Interviewer: This site, on a DUF3221 domain-containing protein from Brachyspira, mixes oily and aromatic side chains with charged ones. How does a nanobody cover the first kind without stranding the second away from water?

The target is: MKKLIKPFLTIFILISLIACNNTLNKVKGKTYANEQSASIVAFKGKIAYLMMGGMEIGEVELAAKYKNKLVYVKENIDYYYVFILEGNTLYGRYMPLYQIGYIGGIKNIEIDDSFIPLKLVK

The starting nanobody is: QLQLVESGGGLVQAGGSLRLSCTASGSANYMGWFRQGPGKEREFVAYINLKNGRTYYADSVKGRFTISRDNAKNTLYLQMNSLKSEDTAVYYCAAERIIDYDLEGVWGKGTRVTVSS

This is the structural model for those sequences.
Amino acid sequence: MKKLIKPFLTIFILISLIACNNTLNKVKGKTYANEQSASIVAFKGKIAYLMMGGMEIGEVELAAKYKNKLVYVKENIDYYYVFILEGNTLYGRYMPLYQIGYIGGIKNIEIDDSFIPLKLVK
Amino acid sequence: QLQLVESGGGLVQAGGSLRLSCTASGSANYMGWFRQGPGKEREFVAYINLKNGRTYYADSVKGRFTISRDNAKNTLYLQMNSLKSEDTAVYYCAAERIIDYDLEGVWGKGTRVTVSS
Repeated sequence: MKKLIKPFLTIFILISLIACNNTLNKVKGKTYANEQSASIVAFKGKIAYLMMGGMEIGEVELAAKYKNKLVYVKENIDYYYVFILEGNTLYGRYMPLYQIGYIGGIKNIEIDDSFIPLKLVK
Repeated sequence: QLQLVESGGGLVQAGGSLRLSCTASGSANYMGWFRQGPGKEREFVAYINLKNGRTYYADSVKGRFTISRDNAKNTLYLQMNSLKSEDTAVYYCAAERIIDYDLEGVWGKGTRVTVSS
């Protein structure tokens, strides 16, 4: 049992790592927006420009990533800015710094009603 | 891998003081305290950003509790003054750690604080 499980576990881990690396590339150079919520994120890669809820946050830096999930932060602002990509829709929210740890980490973040859908801007 | 060990809980009379300690086995980005009272959900108490030293407190403890750190010992403290019966809870140390873009949360096992009238 252990011999058979180890090869499959290794393959699964490699596939997961490849998937995580692709999301940052998928959003690089793209801008997503929701006019009703006055929210915009423009990705440059590990750096992004962010306006959320009509408030200009400015440049934010990638702190964490897992599969289709990206977490950005800004020095001197005590929120996580969380983005989850599903298809062509980017779901975004902010969370207090302690909240991701409370739920056990980035992998446990799931899209719910607190997320704002952001659409790719033409 | 990151391990958190709380200590300093006990029985104390209302109006008294108690200091909790939390020793970490390694570095973390953020650390803090949560508590869970009888029949209640776990709630935020205090948090510190270990990079810049900024602190955050729940309204219910503001002015009575002080979070602080000893970086040389990887130890977080919660000084609790003017204790009330409502402060009776299991107090949990918590940490958030970011390594190689992986953000994880870690909990200690908790330390019990009982405030008697």

Designer: We can examine that by comparing each trial with the running best. All structures and binding effects here are computed estimates that await experimental confirmation. Numbering runs sequentially along each chain, without an antibody scheme.

Interviewer: Does valine in place of the binder's Ile98 make a weaker or stronger partner?

Designer: Much weaker, by prediction. Ile98 rests against target Ala63, and with valine no reliable binding arrangement emerges. Valine is one carbon smaller, but that small contact hardly explains so large a loss.

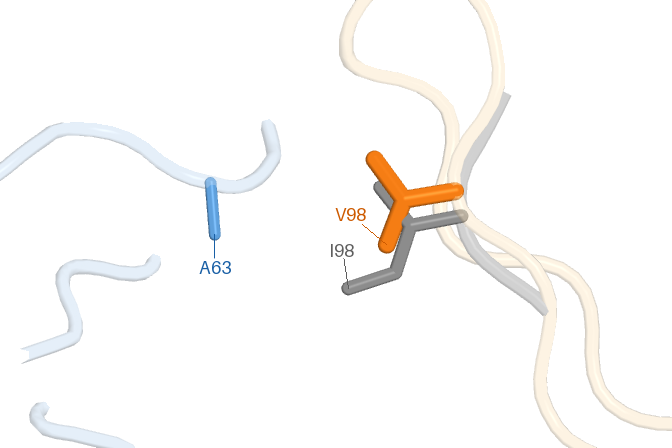
Valine in place of binder Ile98 near target Ala63, with the old side chain gray, the new one orange and target residues blue. Throughout, dashed lines are the polar contacts of just the one model drawn; some don't hold up in repeat predictions, and the text doesn't count them.

Interviewer: Do glutamate in place of Tyr101 and asparagine in place of Gly105, both in the binder, damage the interface?

Designer: Yes, predicted binding suffers. Glutamate forms salt bridges with target Lys46 and Lys65 but gives up much of the ring's packing, including against target Ala63 and Ala64. Asparagine reaches target Gly101, while binder Glu96 loses contacts. Perhaps exposed charge pairs cannot repay the lost packing, though either change could be responsible.

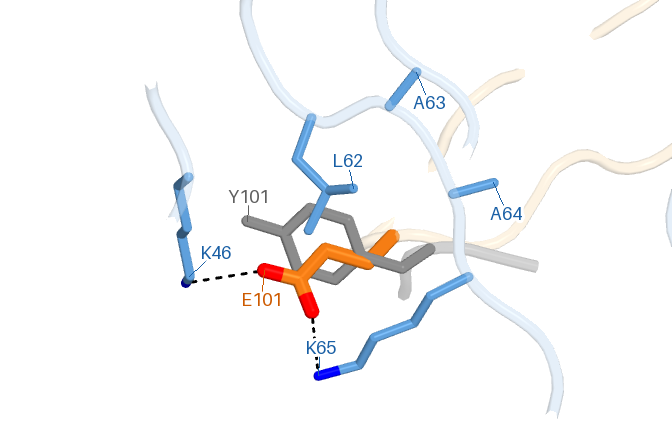
Glutamate in place of binder Tyr101, with target Lys46, Leu62, Ala63, Ala64 and Lys65.

Interviewer: What would you expect from arginine in place of binder Lys51?

Designer: Probably no difference in predicted binding. Lysine only grazes target Glu75, and arginine finds no lasting partner. The starting design remains the running best.

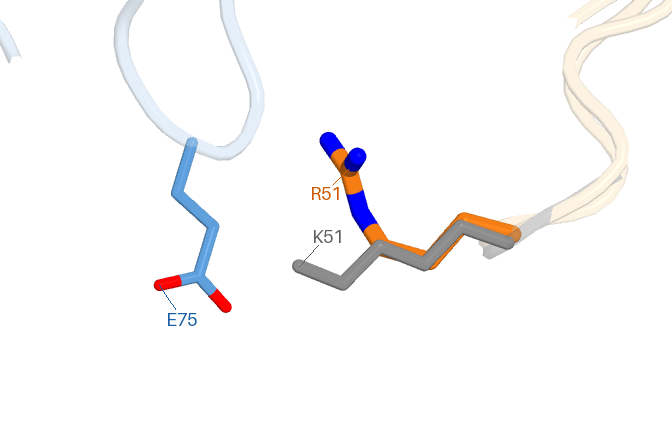
Arginine in place of binder Lys51, near target Glu75.

Interviewer: Is the binder weaker or stronger with methionine in place of Tyr30, asparagine in place of Arg54 and asparagine in place of Gly105?

Designer: Weaker, as modelled. Methionine trades target Tyr80 for Tyr98, and the salt bridge from position 54 to target Asp78 becomes a hydrogen bond. Binder Asn105 again meets target Gly101 as binder Glu96 loses contacts. The cost cannot be assigned to one change.

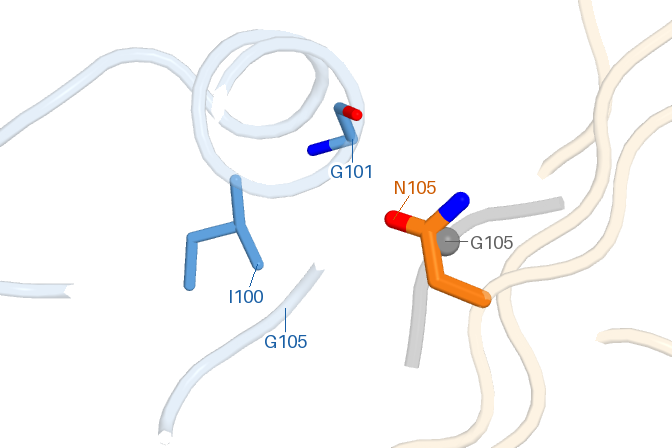
Asparagine in place of binder Gly105, with target Ile100, Gly101 and Gly105.

Interviewer: Do tryptophan in place of Tyr47 and isoleucine in place of Tyr56 harm the binder's interface?

Designer: No, predicted binding improves, and both enter the running best. Tryptophan covers target Leu97 as well as Tyr98, which the tyrosine already touches. Isoleucine stays against target Asp78 but loses the hydrogen bond. The broader ring may bury more oily surface, although this trial cannot separate the two changes.

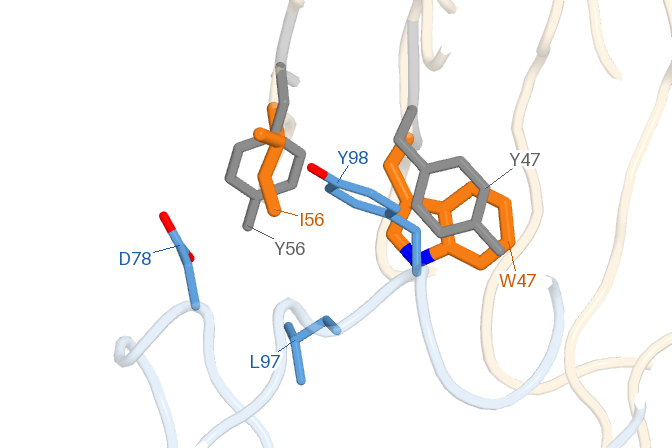
Tryptophan in place of binder Tyr47 and isoleucine in place of Tyr56, with target Asp78, Leu97 and Tyr98.

Interviewer: What should lysine in place of Ile56 and leucine in place of Ile98 do to the binder?

Designer: They are expected to weaken binding. Despite its positive charge, lysine leaves target Asp78 and lies against target Tyr98. Leucine keeps the contact with target Ala63, but binder Tyr101 and Leu103 both lose target Ala64, suggesting that neighbouring packing is disturbed.

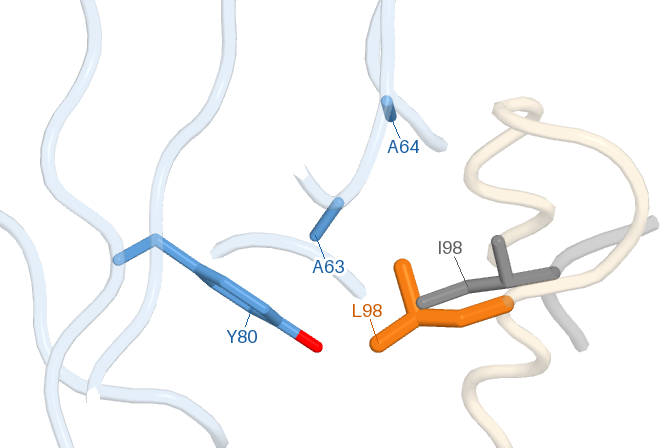
Leucine in place of binder Ile98, with target Ala63, Ala64 and Tyr80.

Interviewer: Is a binder with leucine in place of Arg54, methionine in place of Ile98 and aspartate in place of Leu103 weaker or stronger?

Designer: Far weaker in the prediction, with no dependable bound structure. Leucine cannot keep the salt bridge to target Asp78, and aspartate brings a charge to where Leu103 nestles among target Ala64, Tyr80 and Ile100. Burying that charge is plausibly costly, but its effect is not isolated.

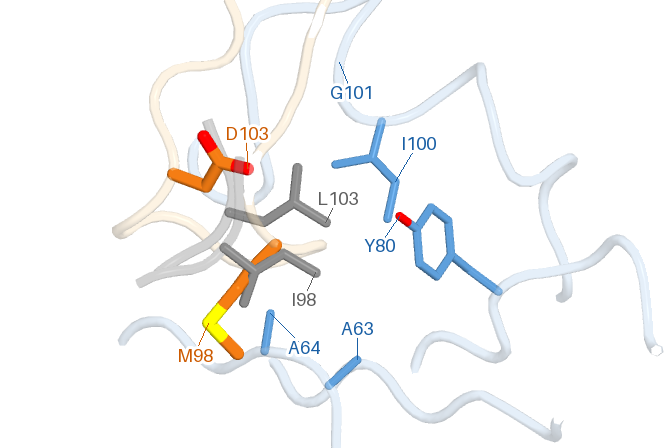
Aspartate in place of binder Leu103 and methionine in place of Ile98, overlaid on the earlier design's pose, with target Ala63, Ala64, Tyr80 and Ile100.

Interviewer: Does the binder suffer with phenylalanine in place of Tyr30, alanine in place of Arg54 and glutamine in place of Gly105?

Designer: Yes, computed binding falls sharply. Alanine gives up arginine's packing against target Asn76 and its salt bridge to Asp78. Phenylalanine adds target Tyr80, glutamine reaches target Gly101, and hydrogen bonds appear elsewhere. Those gains apparently fail to offset losing the arginine, the tyrosine hydroxyl, or both.

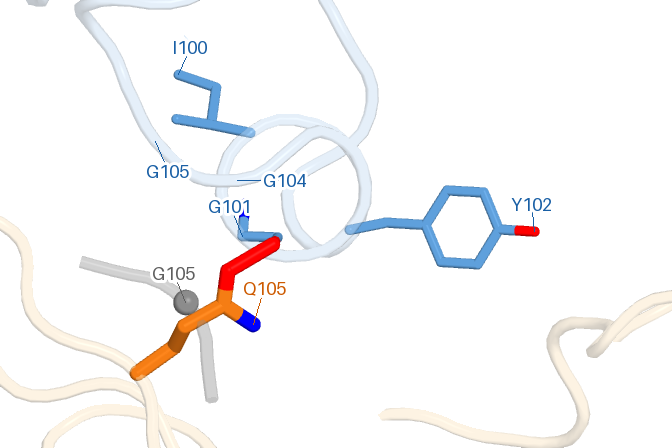
Glutamine in place of binder Gly105, with target Ile100, Gly101 and Tyr102.

Interviewer: What, if anything, would isoleucine in place of binder Leu103 do?

Designer: It is predicted to strengthen binding, and it joins the running best. Both isomers touch target Ala64, Tyr80 and Ile100. Elsewhere, binder Arg42 and Asn52 gain hydrogen bonds to target Tyr102 and Asn76 respectively, while binder Tyr101 loses target Ala63. Branching nearer the backbone may seat the binder more favorably.

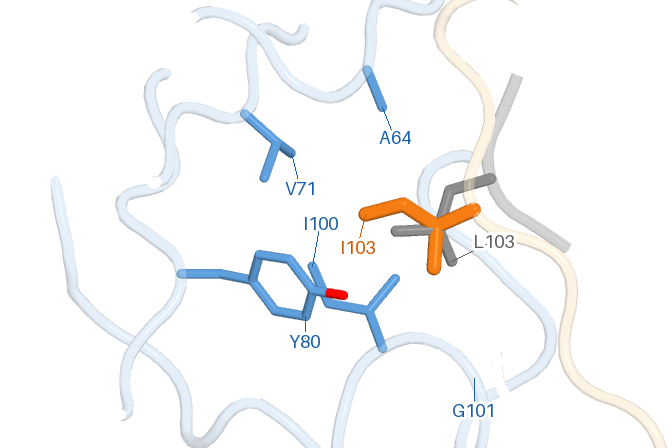
Isoleucine in place of binder Leu103, with target Ala64, Val71, Tyr80 and Ile100.

Interviewer: Does tyrosine in place of binder Trp47 give a weaker or stronger partner?

Designer: Weaker, the prediction suggests, so tryptophan stays. Both rings touch target Leu97 and Tyr98, and binder Tyr30 even gains target Tyr80, so the contacts do not explain the loss. Ring size may help in this particular setting.

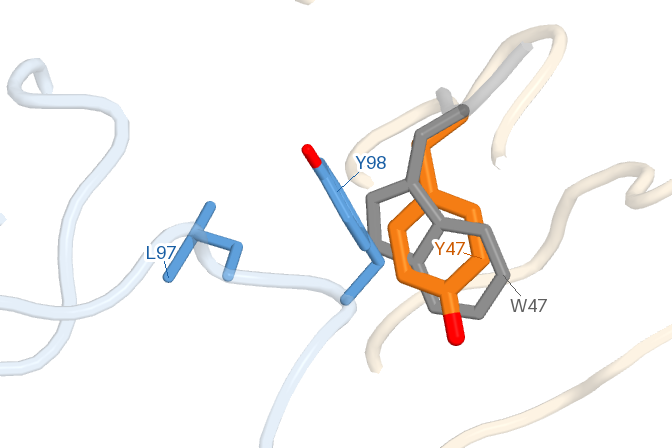
Tyrosine in place of binder Trp47, with target Leu97 and Tyr98.

Interviewer: Would leucine in place of Tyr30 and asparagine in place of Tyr101 damage the binder's interface?

Designer: Yes, predicted binding suffers badly, and no convincing complex forms. The changes remove one ring from target Leu97 and another from target Lys46, Leu62, Ala64 and Lys65. Small, polar asparagine seems a poor substitute for that broad coverage, though leucine may share the blame.

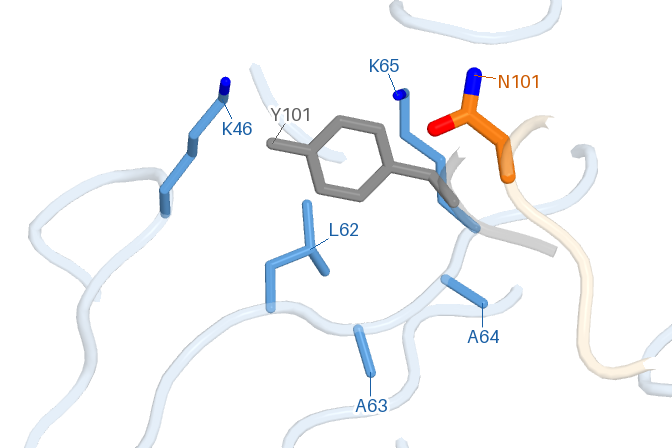
Asparagine in place of binder Tyr101, with target Lys46, Leu62, Ala64 and Lys65.

Interviewer: What do you expect of glycine in place of binder Asp100?

Designer: About the same computed binding. Neither residue keeps in contact with the target, which probably explains the tolerance. The running best retains aspartate.

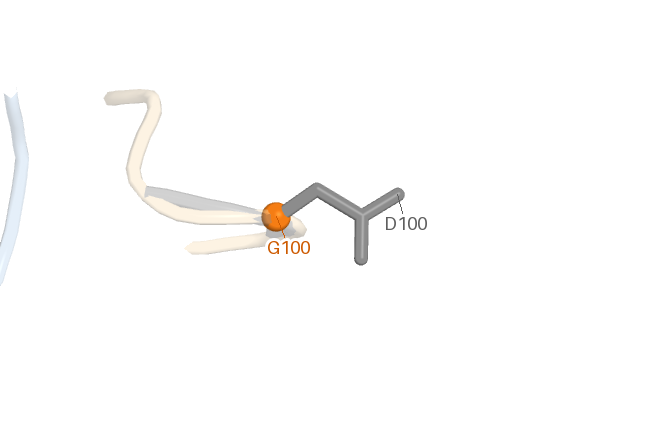
Glycine in place of binder Asp100, with no target residue near enough to draw.

Interviewer: Is the binder weaker or stronger with phenylalanine in place of Tyr30 and lysine in place of Arg54?

Designer: Much weaker, as modelled, and the contacts offer little explanation. Phenylalanine still meets target Leu97, while lysine keeps the salt bridge to target Asp78 and hydrogen-bonds to the backbone of target Asn76. Both trials with this phenylalanine fare poorly, but both also replace the arginine.

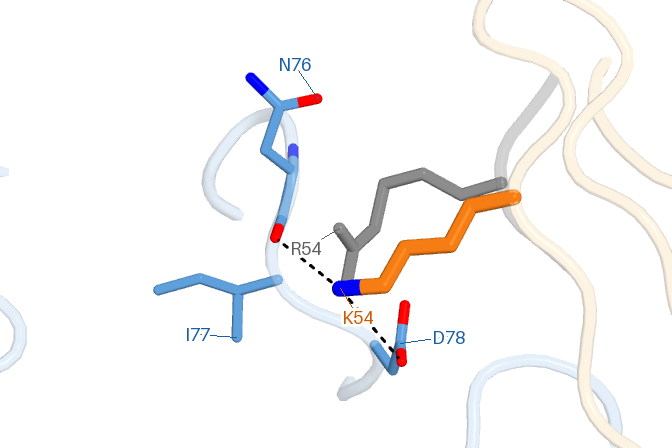
Lysine in place of binder Arg54, with target Asn76, Ile77 and Asp78.

Interviewer: Do tyrosine in place of Trp47 and leucine in place of Ile103 hurt the binder?

Designer: Yes, predicted binding drops steeply. Tyrosine keeps target Leu97 and Tyr98, and leucine even adds packing and a backbone hydrogen bond with target Ile106. Yet each change reverses a preference already seen in isolation. A longer list of contacts need not mean a better fit.

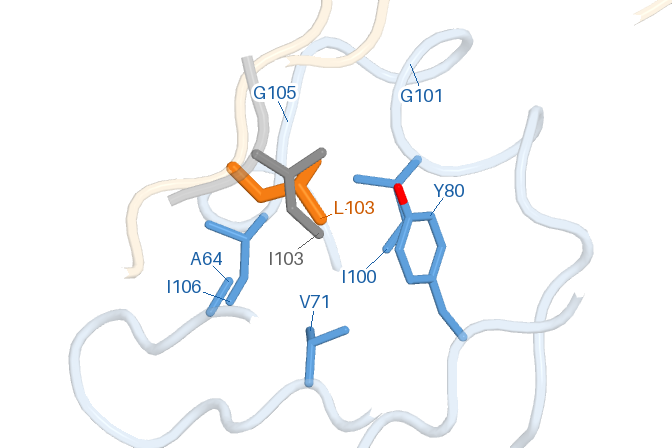
Leucine in place of binder Ile103, with target Ala64, Tyr80, Ile100 and Ile106.

Interviewer: What would leucine in place of Trp47, aspartate in place of Glu96 and leucine in place of Ile103 do to the binder?

Designer: They are expected to weaken binding greatly. Position 47 loses target Tyr98, the shorter acid keeps target Tyr80 but loses Gly101, and position 103 exchanges target Ala64 and Ile100 for Ile106. Thinner coverage of the target's helix may be the combined cost.

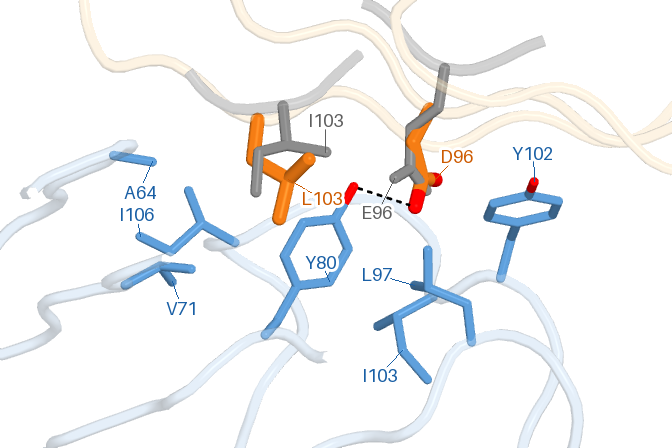
Leucine in place of binder Ile103 and aspartate in place of Glu96, with target Ala64, Tyr80, Leu97 and Ile106.

Interviewer: Is the binder weaker or stronger with tyrosine in place of Trp47, valine in place of Ile98 and methionine in place of Gly105?

Designer: Stronger, by prediction, and all three enter the running best. Tyrosine keeps target Leu97 and Tyr98, and valine keeps target Ala63. Methionine settles against target Gly101, which glycine only brushes, while binder Glu96 lets go of it. Since the other two changes each hurt alone in earlier designs, methionine may be compensating, but no variant isolates it.

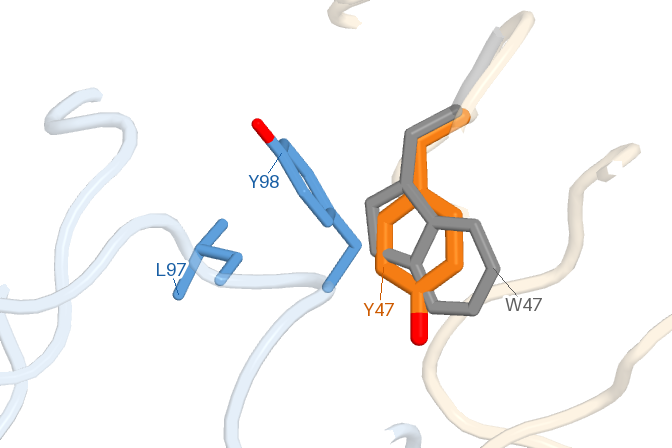
Tyrosine in place of binder Trp47, beside target Leu97 and Tyr98.

Interviewer: Does glutamine in place of binder Arg54 damage the interface?

Designer: No, predicted binding holds about level. Glutamine still lies against target Asn76 and replaces the salt bridge to target Asp78 with a hydrogen bond. Reach and hydrogen bonding may matter more here than charge. The running best keeps arginine.

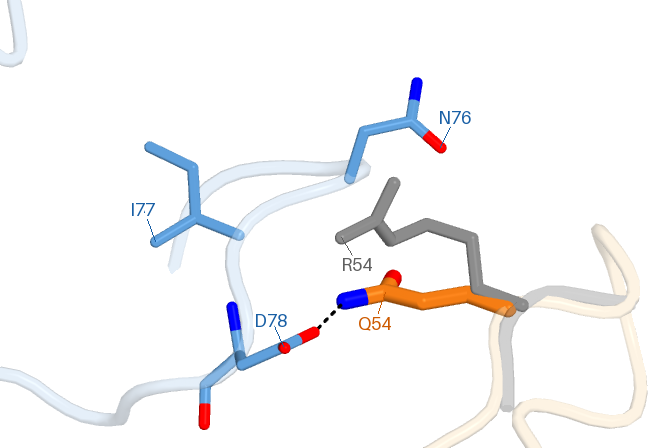
Glutamine in place of binder Arg54, with target Asn76, Ile77 and Asp78.

Interviewer: What do you expect for a binder with serine in place of Glu96, glycine in place of Tyr101 and phenylalanine in place of Met105?

Designer: Far weaker predicted binding, with no trustworthy bound arrangement. Serine may be too short to hydrogen-bond with target Tyr80, glycine removes the ring spanning target Lys46 and the nearby strand, and phenylalanine brings rigid bulk toward target Gly101. Any of these could contribute.

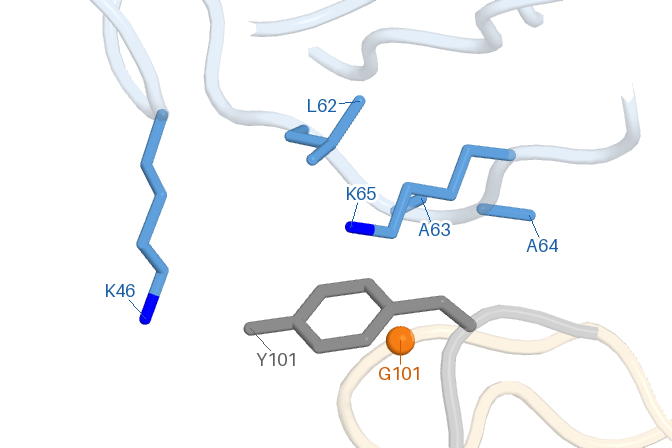
Glycine in place of binder Tyr101, with target Lys46, Leu62, Ala63, Ala64 and Lys65.

Interviewer: Which design comes out best overall?

Designer: The binder with isoleucine in place of Tyr56, valine in place of Ile98, isoleucine in place of Leu103 and methionine in place of Gly105, with position 47 back at tyrosine. It is predicted to bind far better than the start, through a confidently modelled interface.

Its sequence is: QLQLVESGGGLVQAGGSLRLSCTASGSANYMGWFRQGPGKEREFVAYINLKNGRTIYADSVKGRFTISRDNAKNTLYLQMNSLKSEDTAVYYCAAERVIDYDIEMVWGKGTRVTVSS

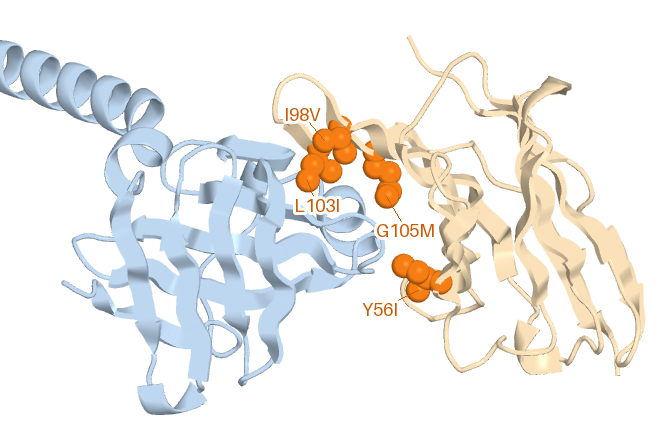
The final complex, with the target pale blue, the binder pale orange and side chains that differ from the start as orange spheres.

Interviewer: So what does this target want from a binder?

Designer: The predictions favor aromatic cover over target Leu97, Tyr98 and Tyr102, supplied by binder Tyr30, Phe34, Phe44, Trp107 and a ring at 47. Tryptophan wins the direct comparison there, though tyrosine serves in the best design. They favor binder Tyr101 across target Lys46 and the adjacent strand, and isoleucine over leucine at binder position 103, against target Ala64, Tyr80 and Ile100.

For polar contacts, they favor arginine or glutamine at binder position 54, facing target Asn76 and Asp78, and keeping binder Glu96 bonded to target Tyr80. Binder Ile56, Val98 and Met105 have support only in combination, and that valine fares badly alone in the starting design.

They discourage replacing binder Tyr30 or Tyr101, putting a short side chain at 54, or placing a charge at 103, although each of those warnings comes from changes made together.